# An antibody Fv against a Cro/C1-type helix-turn-helix domain

The starting design is an antibody Fv that sits over a loop and the neighbouring helices of a Cro/C1-type helix-turn-helix domain from Eubacteriales. Every structure and binding verdict here comes from computation, not measurement.

Target: MRYRLKEARLKRQLTQQEVATYIGISQRNYCDIERNKSNPSWTVAQRLENFFGVPASELLAEGEEEPV

Starting design: VH: QVQLVESGGGVVRPGRSLRLSCAASGFTFDDDMENWVRQAPGKGLEWVAYINYHDGEKYYRDSVKGRFTISRDDSKNTLYLQMNSLRTEDTAVYYCARMVESSTYGYGPPDLKIVWGLGTTVTVSS VL: DIVMTQSPLSLSVTPGEPASISCRSSQSHGSSNGSQLVDWYLQKPGHSPQLLIYLVSNRASGVPDRFSGSGSGTEYTLKISRVEAEDVGVYYCMQRGDNQWTFGQGTKLEIK

Predicted starting complex, target first:
Amino acid sequence: MRYRLKEARLKRQLTQQEVATYIGISQRNYCDIERNKSNPSWTVAQRLENFFGVPASELLAEGEEEPV
Amino acid sequence: QVQLVESGGGVVRPGRSLRLSCAASGFTFDDDMENWVRQAPGKGLEWVAYINYHDGEKYYRDSVKGRFTISRDDSKNTLYLQMNSLRTEDTAVYYCARMVESSTYGYGPPDLKIVWGLGTTVTVSS
Amino acid sequence: DIVMTQSPLSLSVTPGEPASISCRSSQSHGSSNGSQLVDWYLQKPGHSPQLLIYLVSNRASGVPDRFSGSGSGTEYTLKISRVEAEDVGVYYCMQRGDNQWTFGQGTKLEIK
Repeated sequence: MRYRLKEARLKRQLTQQEVATYIGISQRNYCDIERNKSNPSWTVAQRLENFFGVPASELLAEGEEEPV
Repeated sequence: QVQLVESGGGVVRPGRSLRLSCAASGFTFDDDMENWVRQAPGKGLEWVAYINYHDGEKYYRDSVKGRFTISRDDSKNTLYLQMNSLRTEDTAVYYCARMVESSTYGYGPPDLKIVWGLGTTVTVSS
Repeated sequence: DIVMTQSPLSLSVTPGEPASISCRSSQSHGSSNGSQLVDWYLQKPGHSPQLLIYLVSNRASGVPDRFSGSGSGTEYTLKISRVEAEDVGVYYCMQRGDNQWTFGQGTKLEIK
């Protein structure tokens, strides 16, 4: 799980579909990126950085899920 | 097929409490973002509260902090707004509003929804 | 806190003519933390709000193509290329960010 990417999305109350629409990929592809089941291309990583205003290295960093 | 039904509104005197409910059907609460929005008579829309489902953090407009509590019950698929110490300026129609995705990603057309309930009326008067 | 300021607050339009509603964010460009997320809503008389435009320029499902959104930075615009009778109601811009929503004051659109 890319926790920092998920937190950045939820801070703005965005659905996965809305992020995917903005950056020009499928919702499934975005979901897999957020769950760390696939890696974005360089171009997609750059679009995520520009969209969120957070470095891609931070957004895409792997981390543990928060405790419930 | 997502439906939101608010309830719990009414007429109360200042200082009293009400609990609003928003029941949802047609999906689970996973990754849902849930808000309360109100509209005073003849006035515009005003955001009230948000709950972040994943960390349980709760956010409020300043004028209701300490008086209102947003919460959810996953077993009942229901969002709540507990309103304590009600004031006349809290008089409004209260809507629950939810940002939802298709119930199964990769199936069906991609569609973006914000679903609003029909609203429940709260009147605070002496 | 972010304030969203709409202009005009009231608009009377002849059917078939264009309309334009603007929305300005109080947050300055120099404090940018990424793109601002602005939605547009229509509340028809006696109804709940309905989403028209999300993420600045994307039409929601079922919204006619005469509606369009644009903008960046602190300035955002909703345009209706040809106003129709069913477009009557109050239009709101709304900004998403920092775990809250901020609505503009609303713009009432009426038919002349």

Numbering is sequential along each chain. Both antibody chains surround the target's Gln13–Thr15 loop, while light Arg96 pairs with target Glu18 and heavy Asp31 with target Lys6.

## The heavy CDR3 loop

Heavy Leu112 rests against target Glu18. In the model, does proline in its place tighten or loosen the complex?

Prediction: It tightens the complex, and proline enters the parent sequence. The contact persists, so the gain may come from a stiffer loop.

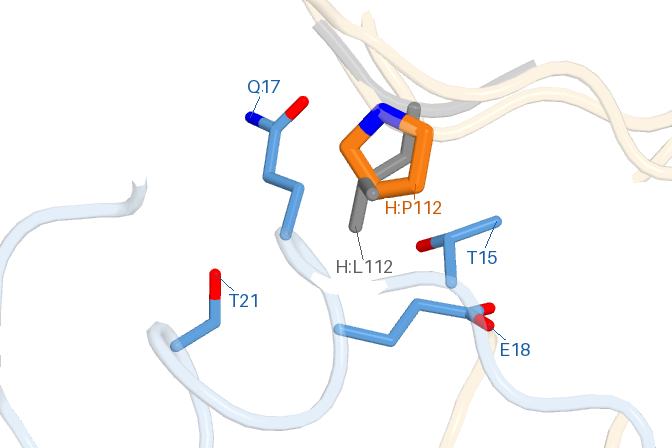
Proline (orange) in place of heavy Leu112 (gray), with target Thr15, Gln17, Glu18 and Thr21 (blue). These views use one predicted model apiece and draw its polar contacts as dashes; the discussion ignores those that don't recur across predictions.

Heavy Tyr105 now only grazes target Cys31. Is the candidate with glutamate in its place better, worse or tied?

Prediction: Better, and the substitution is kept. The glutamate finds no steady partner in this model, so contacts leave the gain unexplained.

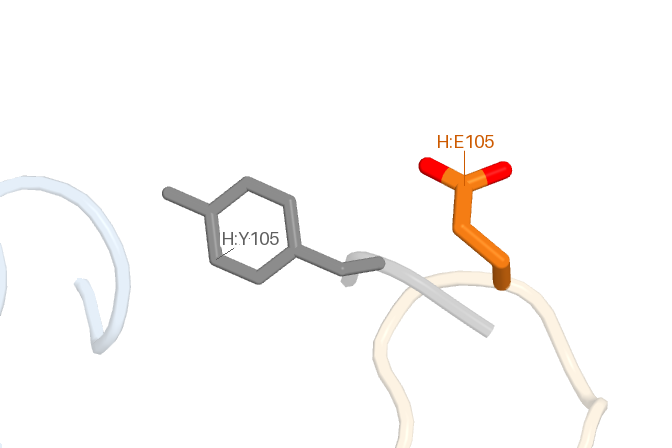
Glutamate in place of heavy Tyr105, with the old binder overlaid on the new pose.

## Heavy CDR2 and light CDR1

Heavy Asn52 touches target Leu10, and the backbone of light Asn33 hydrogen-bonds to target Arg12. Do threonine and arginine in their respective places make the binder stick better?

Prediction: No, binding is far worse. The threonine loses Leu10, and the arginine merely brushes target Gly53. Either loss could be responsible.

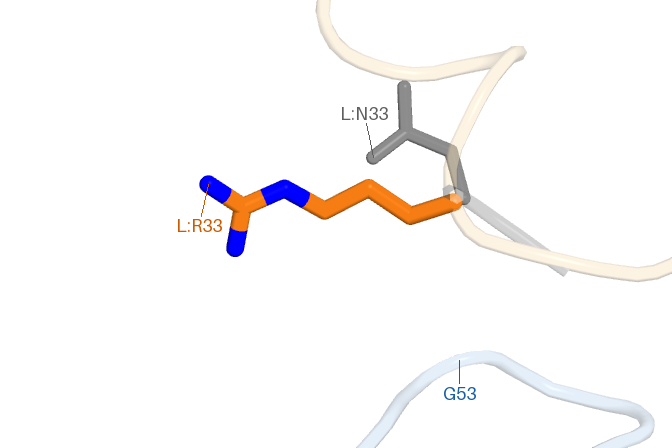
Arginine in place of light Asn33, with target Gly53.

Heavy His54 lies against target Tyr3, Lys6 and Leu10. How does tyrosine in its place alter recognition?

Prediction: Recognition is essentially unchanged, so histidine stays. Tyrosine covers the same patch plus target Pro67, suggesting that either ring suits this surface.

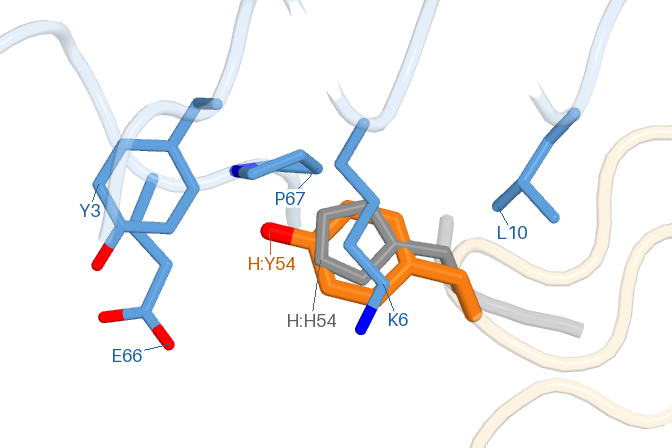
Tyrosine in place of heavy His54, with target Tyr3, Lys6, Leu10, Glu66 and Pro67.

## The two CDR3 loops

Heavy Ser102 hydrogen-bonds to target Gln27, and light Asp98 forms a salt bridge with target Lys11. Do phenylalanine in place of the serine and arginine in place of the aspartate enhance binding?

Prediction: No, they reduce it sharply, and the complex cannot be reliably modelled. Arginine may repel Lys11, but its effect cannot be separated from that of the bulky phenylalanine.

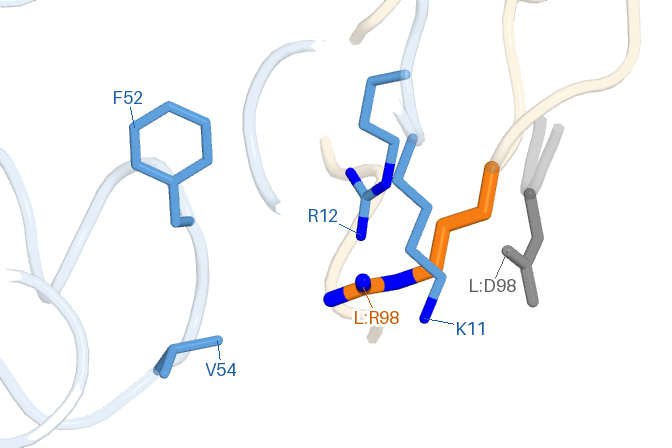
Arginine in place of light Asp98, overlaid on the earlier pose, with target Lys11, Arg12, Phe52 and Val54.

Heavy Glu101 nestles against target Thr15 and Gln16, hydrogen-bonding to target Gln27 and the backbone of Gln16 and Gln17. Would arginine in its place improve on the parent sequence?

Prediction: No, a large setback. Arginine holds none of these contacts, probably because its long, positive side chain cannot accept hydrogen bonds from backbone amides.

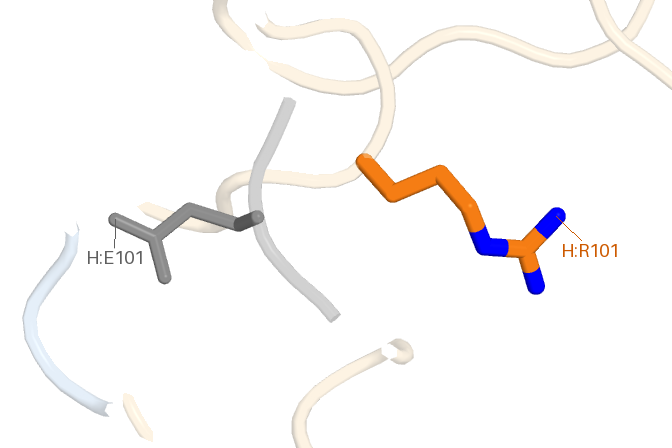
Arginine in place of heavy Glu101, with the old binder overlaid on the new pose.

Heavy Met99 leans on target Thr15. Does tyrosine in its place tighten or loosen the modelled complex?

Prediction: Neither, and methionine stays. Tyrosine also meets Thr15, and small gains and losses elsewhere appear to cancel.

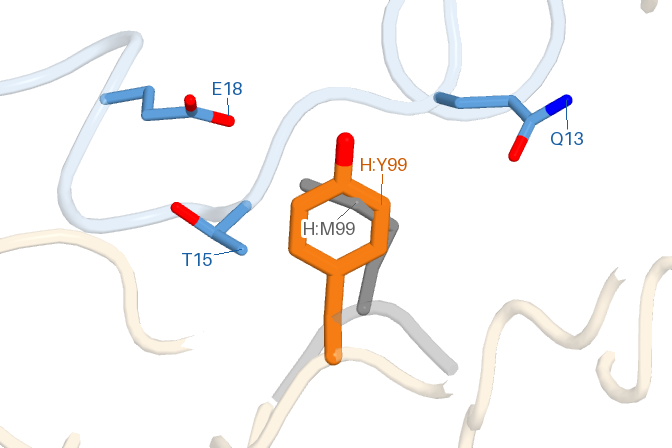
Tyrosine in place of heavy Met99, with target Gln13, Thr15 and Glu18.

Heavy Met99 still touches target Thr15, while heavy Thr104 skims target Gln27. With valine and glycine in their respective places, is the candidate better, worse or tied?

Prediction: Better, and both carry forward. Valine lightly touches target Gln13 and Thr15, glycine stays near Gln27, and the backbone of light Arg96 gains a hydrogen bond to target Arg12. Smaller residues may let the loop settle, though neither earns the credit alone.

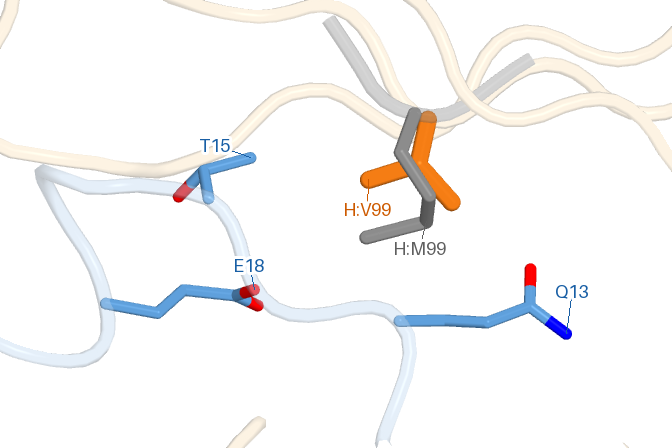
Valine in place of heavy Met99, with target Gln13, Thr15 and Glu18.

Heavy Ser102 hydrogen-bonds to target Gln17 and Gln27, and heavy Tyr107 lies against and hydrogen-bonds to target Arg28. Do asparagine and phenylalanine in their respective places help the binder stick?

Prediction: No, binding stays roughly level, and neither is kept. Both positions lose their contacts, which suggests that these bonds contribute little.

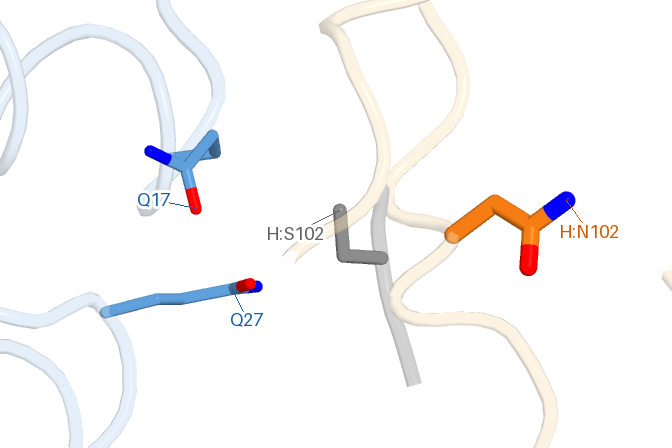
Asparagine in place of heavy Ser102, with target Gln17 and Gln27.

Light Gln95 has no lasting target contact, and light Gln100 grazes target Gln13. How do aspartate in place of Gln95 and serine in place of Gln100 alter recognition?

Prediction: Recognition improves, and both join the parent sequence. The unchanged contacts offer no explanation, though an effect on loop shape is possible.

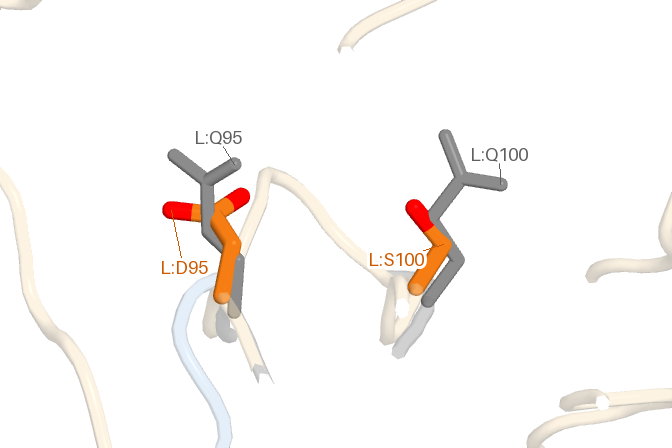
Aspartate in place of light Gln95 and serine in place of light Gln100.

## Around the target's loop and Glu18

Heavy Asp55 has no steady target partner, while light Tyr54, a framework residue, rests on target Glu18. Do glutamate and lysine in their respective places enhance binding?

Prediction: No, binding is about the same, and the parent sequence stands. Despite its opposite charge, lysine only brushes Glu18 and forms no salt bridge.

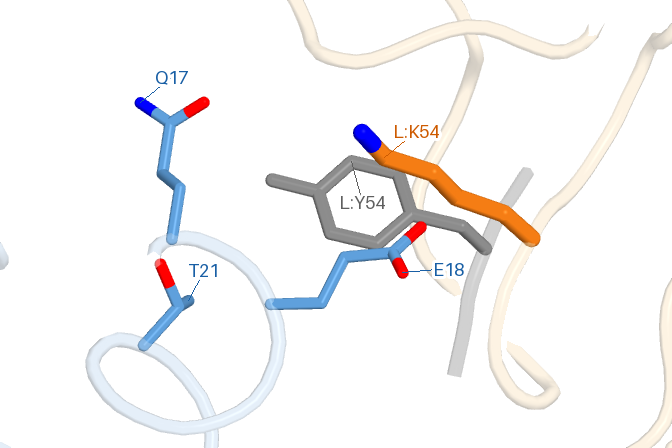
Lysine in place of light Tyr54, with target Gln17, Glu18 and Thr21.

Heavy Glu101 now touches target Thr15 and Gln16, hydrogen-bonding to the latter's backbone. Would asparagine in its place be an improvement?

Prediction: No, a lateral change, so glutamate remains. Asparagine keeps the Thr15 contact and the backbone bond. Given arginine's result, accepting a hydrogen bond seems to matter more than carrying a negative charge.

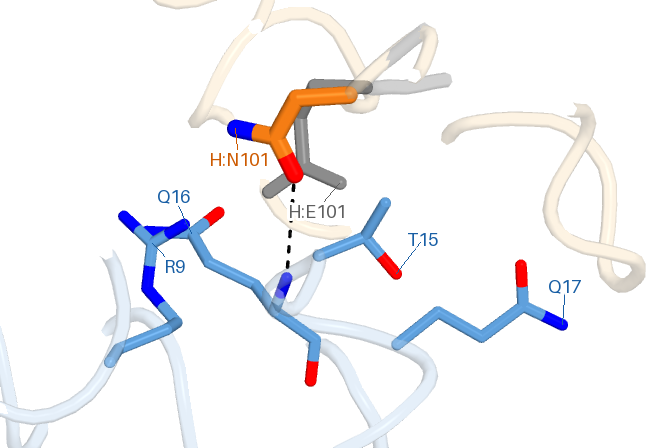
Asparagine in place of heavy Glu101, with target Arg9, Thr15, Gln16 and Gln17.

Light Gly97 sits just within reach of target Lys11 and Arg12. Does tryptophan in its place tighten or loosen the modelled complex?

Prediction: It loosens the complex. The ring only skims Arg12, and light Arg96 loses contact with target Leu14. The added bulk may distort the loop.

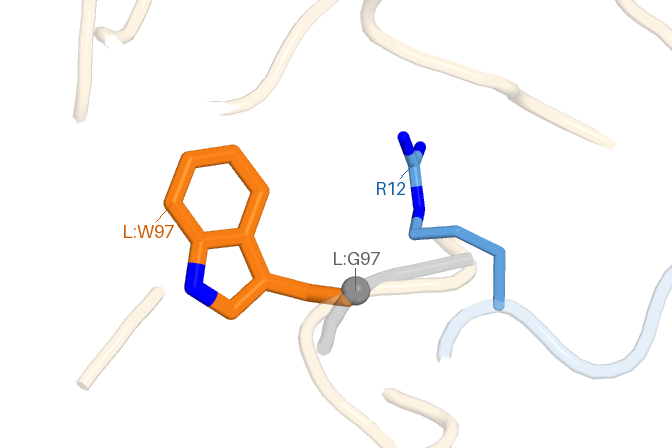
Tryptophan in place of light Gly97, with target Arg12.

Light Arg96 forms a salt bridge with target Glu18, touches target Leu14, and hydrogen-bonds to target Arg12 and the Gln13 backbone. Is tyrosine in its place better, worse or tied?

Prediction: Far worse. Tyrosine still touches Leu14 and hydrogen-bonds to Glu18, but the charge pair and the other two bonds vanish. A neutral hydroxyl apparently cannot replace arginine's network.

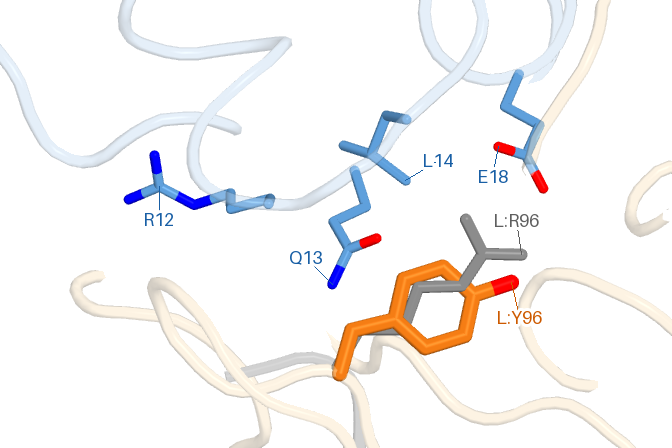
Tyrosine in place of light Arg96, with target Arg12, Gln13, Leu14 and Glu18.

Heavy Ser102 hydrogen-bonds to target Gln27, and light Tyr54 lies against target Glu18. Does the binder stick better with histidine and threonine in their respective places?

Prediction: No, binding stays about where it was, and neither is adopted. Histidine loses Gln27 while threonine hydrogen-bonds to Glu18. The effects may offset each other, or both may be small.

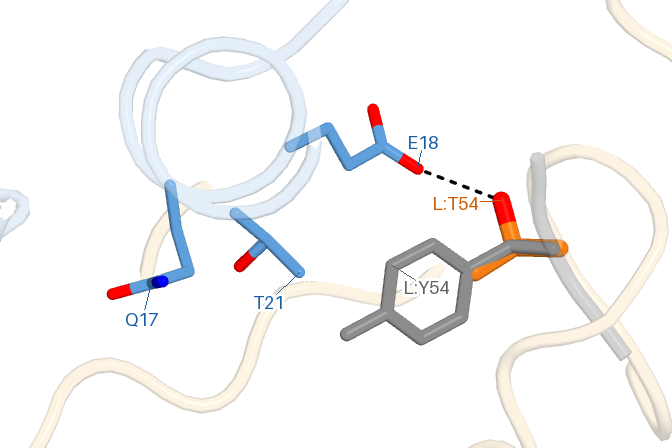
Threonine in place of light Tyr54, with target Gln17, Glu18 and Thr21.

Heavy Gly106 grazes target Gln16, Gln27, Arg28 and Cys31, while light Arg96 engages target Arg12 through Leu14 and Glu18. How do serine and leucine in their respective places alter recognition?

Prediction: Recognition worsens greatly, leaving no dependable binding arrangement. Losing arginine is the likely cause, given tyrosine's result there, although serine may contribute.

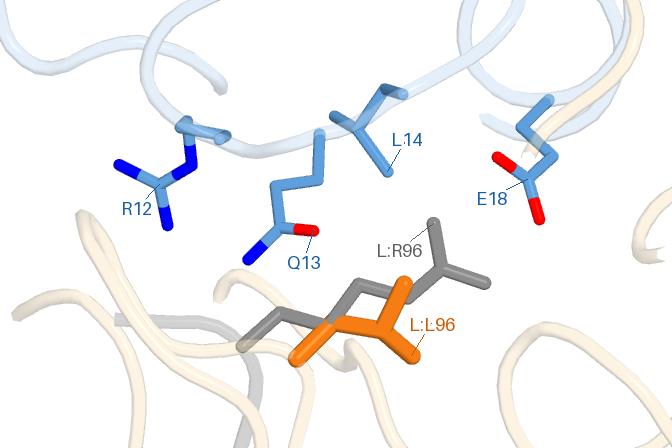
Leucine in place of light Arg96, with target Arg12, Gln13, Leu14 and Glu18.

## The rim of the interface

Heavy Asp111 makes glancing contact with target Gln17. Does histidine in its place enhance binding?

Prediction: No, binding is essentially unaltered, and aspartate stays. Histidine makes no steady contact, so this side chain probably matters little.

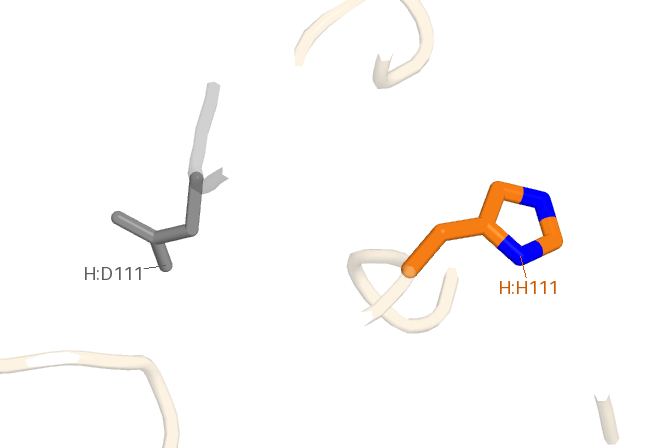
Histidine in place of heavy Asp111, with the old binder overlaid on the new pose.

Heavy Asp55 lacks a steady target contact, and light Asn33 skims target Gly53. Would arginine and tyrosine in their respective places improve on the parent sequence?

Prediction: No, a sideways move that is not kept. Arginine finds no partner, and tyrosine just reaches target Phe52 and Gly53, apparently too lightly to help.

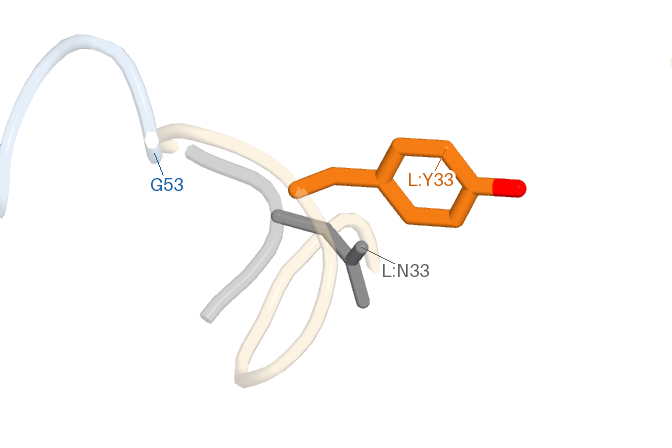
Tyrosine in place of light Asn33, with target Gly53.

## The whole interface

The best design carries heavy Val99, Gly104, Glu105 and Pro112 with light Asp95 and Ser100. It is predicted to bind far better than the start. Its interface is confidently modelled and includes a salt bridge between heavy Glu105 and target Arg35.

Best design: VH: QVQLVESGGGVVRPGRSLRLSCAASGFTFDDDMENWVRQAPGKGLEWVAYINYHDGEKYYRDSVKGRFTISRDDSKNTLYLQMNSLRTEDTAVYYCARVVESSGEGYGPPDPKIVWGLGTTVTVSS VL: DIVMTQSPLSLSVTPGEPASISCRSSQSHGSSNGSQLVDWYLQKPGHSPQLLIYLVSNRASGVPDRFSGSGSGTEYTLKISRVEAEDVGVYYCMDRGDNSWTFGQGTKLEIK

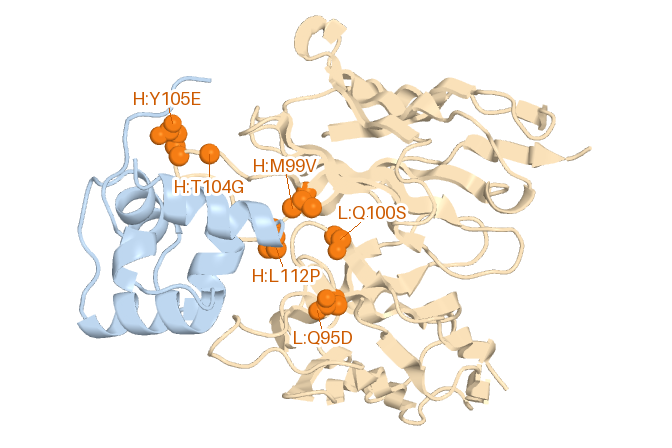
The final complex, with the target pale blue, the binder pale orange and the changed side chains as orange spheres.

What does this target want from a binder? The predictions favor a polar grip on its Gln13–Thr15 loop and the adjoining helix. That means arginine at light 96, pairing with target Glu18 and bonding to the loop's backbone, and a hydrogen-bond acceptor such as glutamate or asparagine at heavy 101. Around them, heavy Met33 and light Leu37 supply nonpolar packing, though neither is varied here, and either histidine or tyrosine serves at heavy 54.

The predictions also favor proline at heavy 112, glutamate at heavy 105, and the smaller residues introduced in pairs at heavy 99 and 104 and at light 95 and 100. They argue against replacing light Arg96, or putting arginine at heavy 101 or tryptophan at light 97. They also disfavor two combinations: heavy Thr52 with light Arg33, and heavy Phe102 with light Arg98.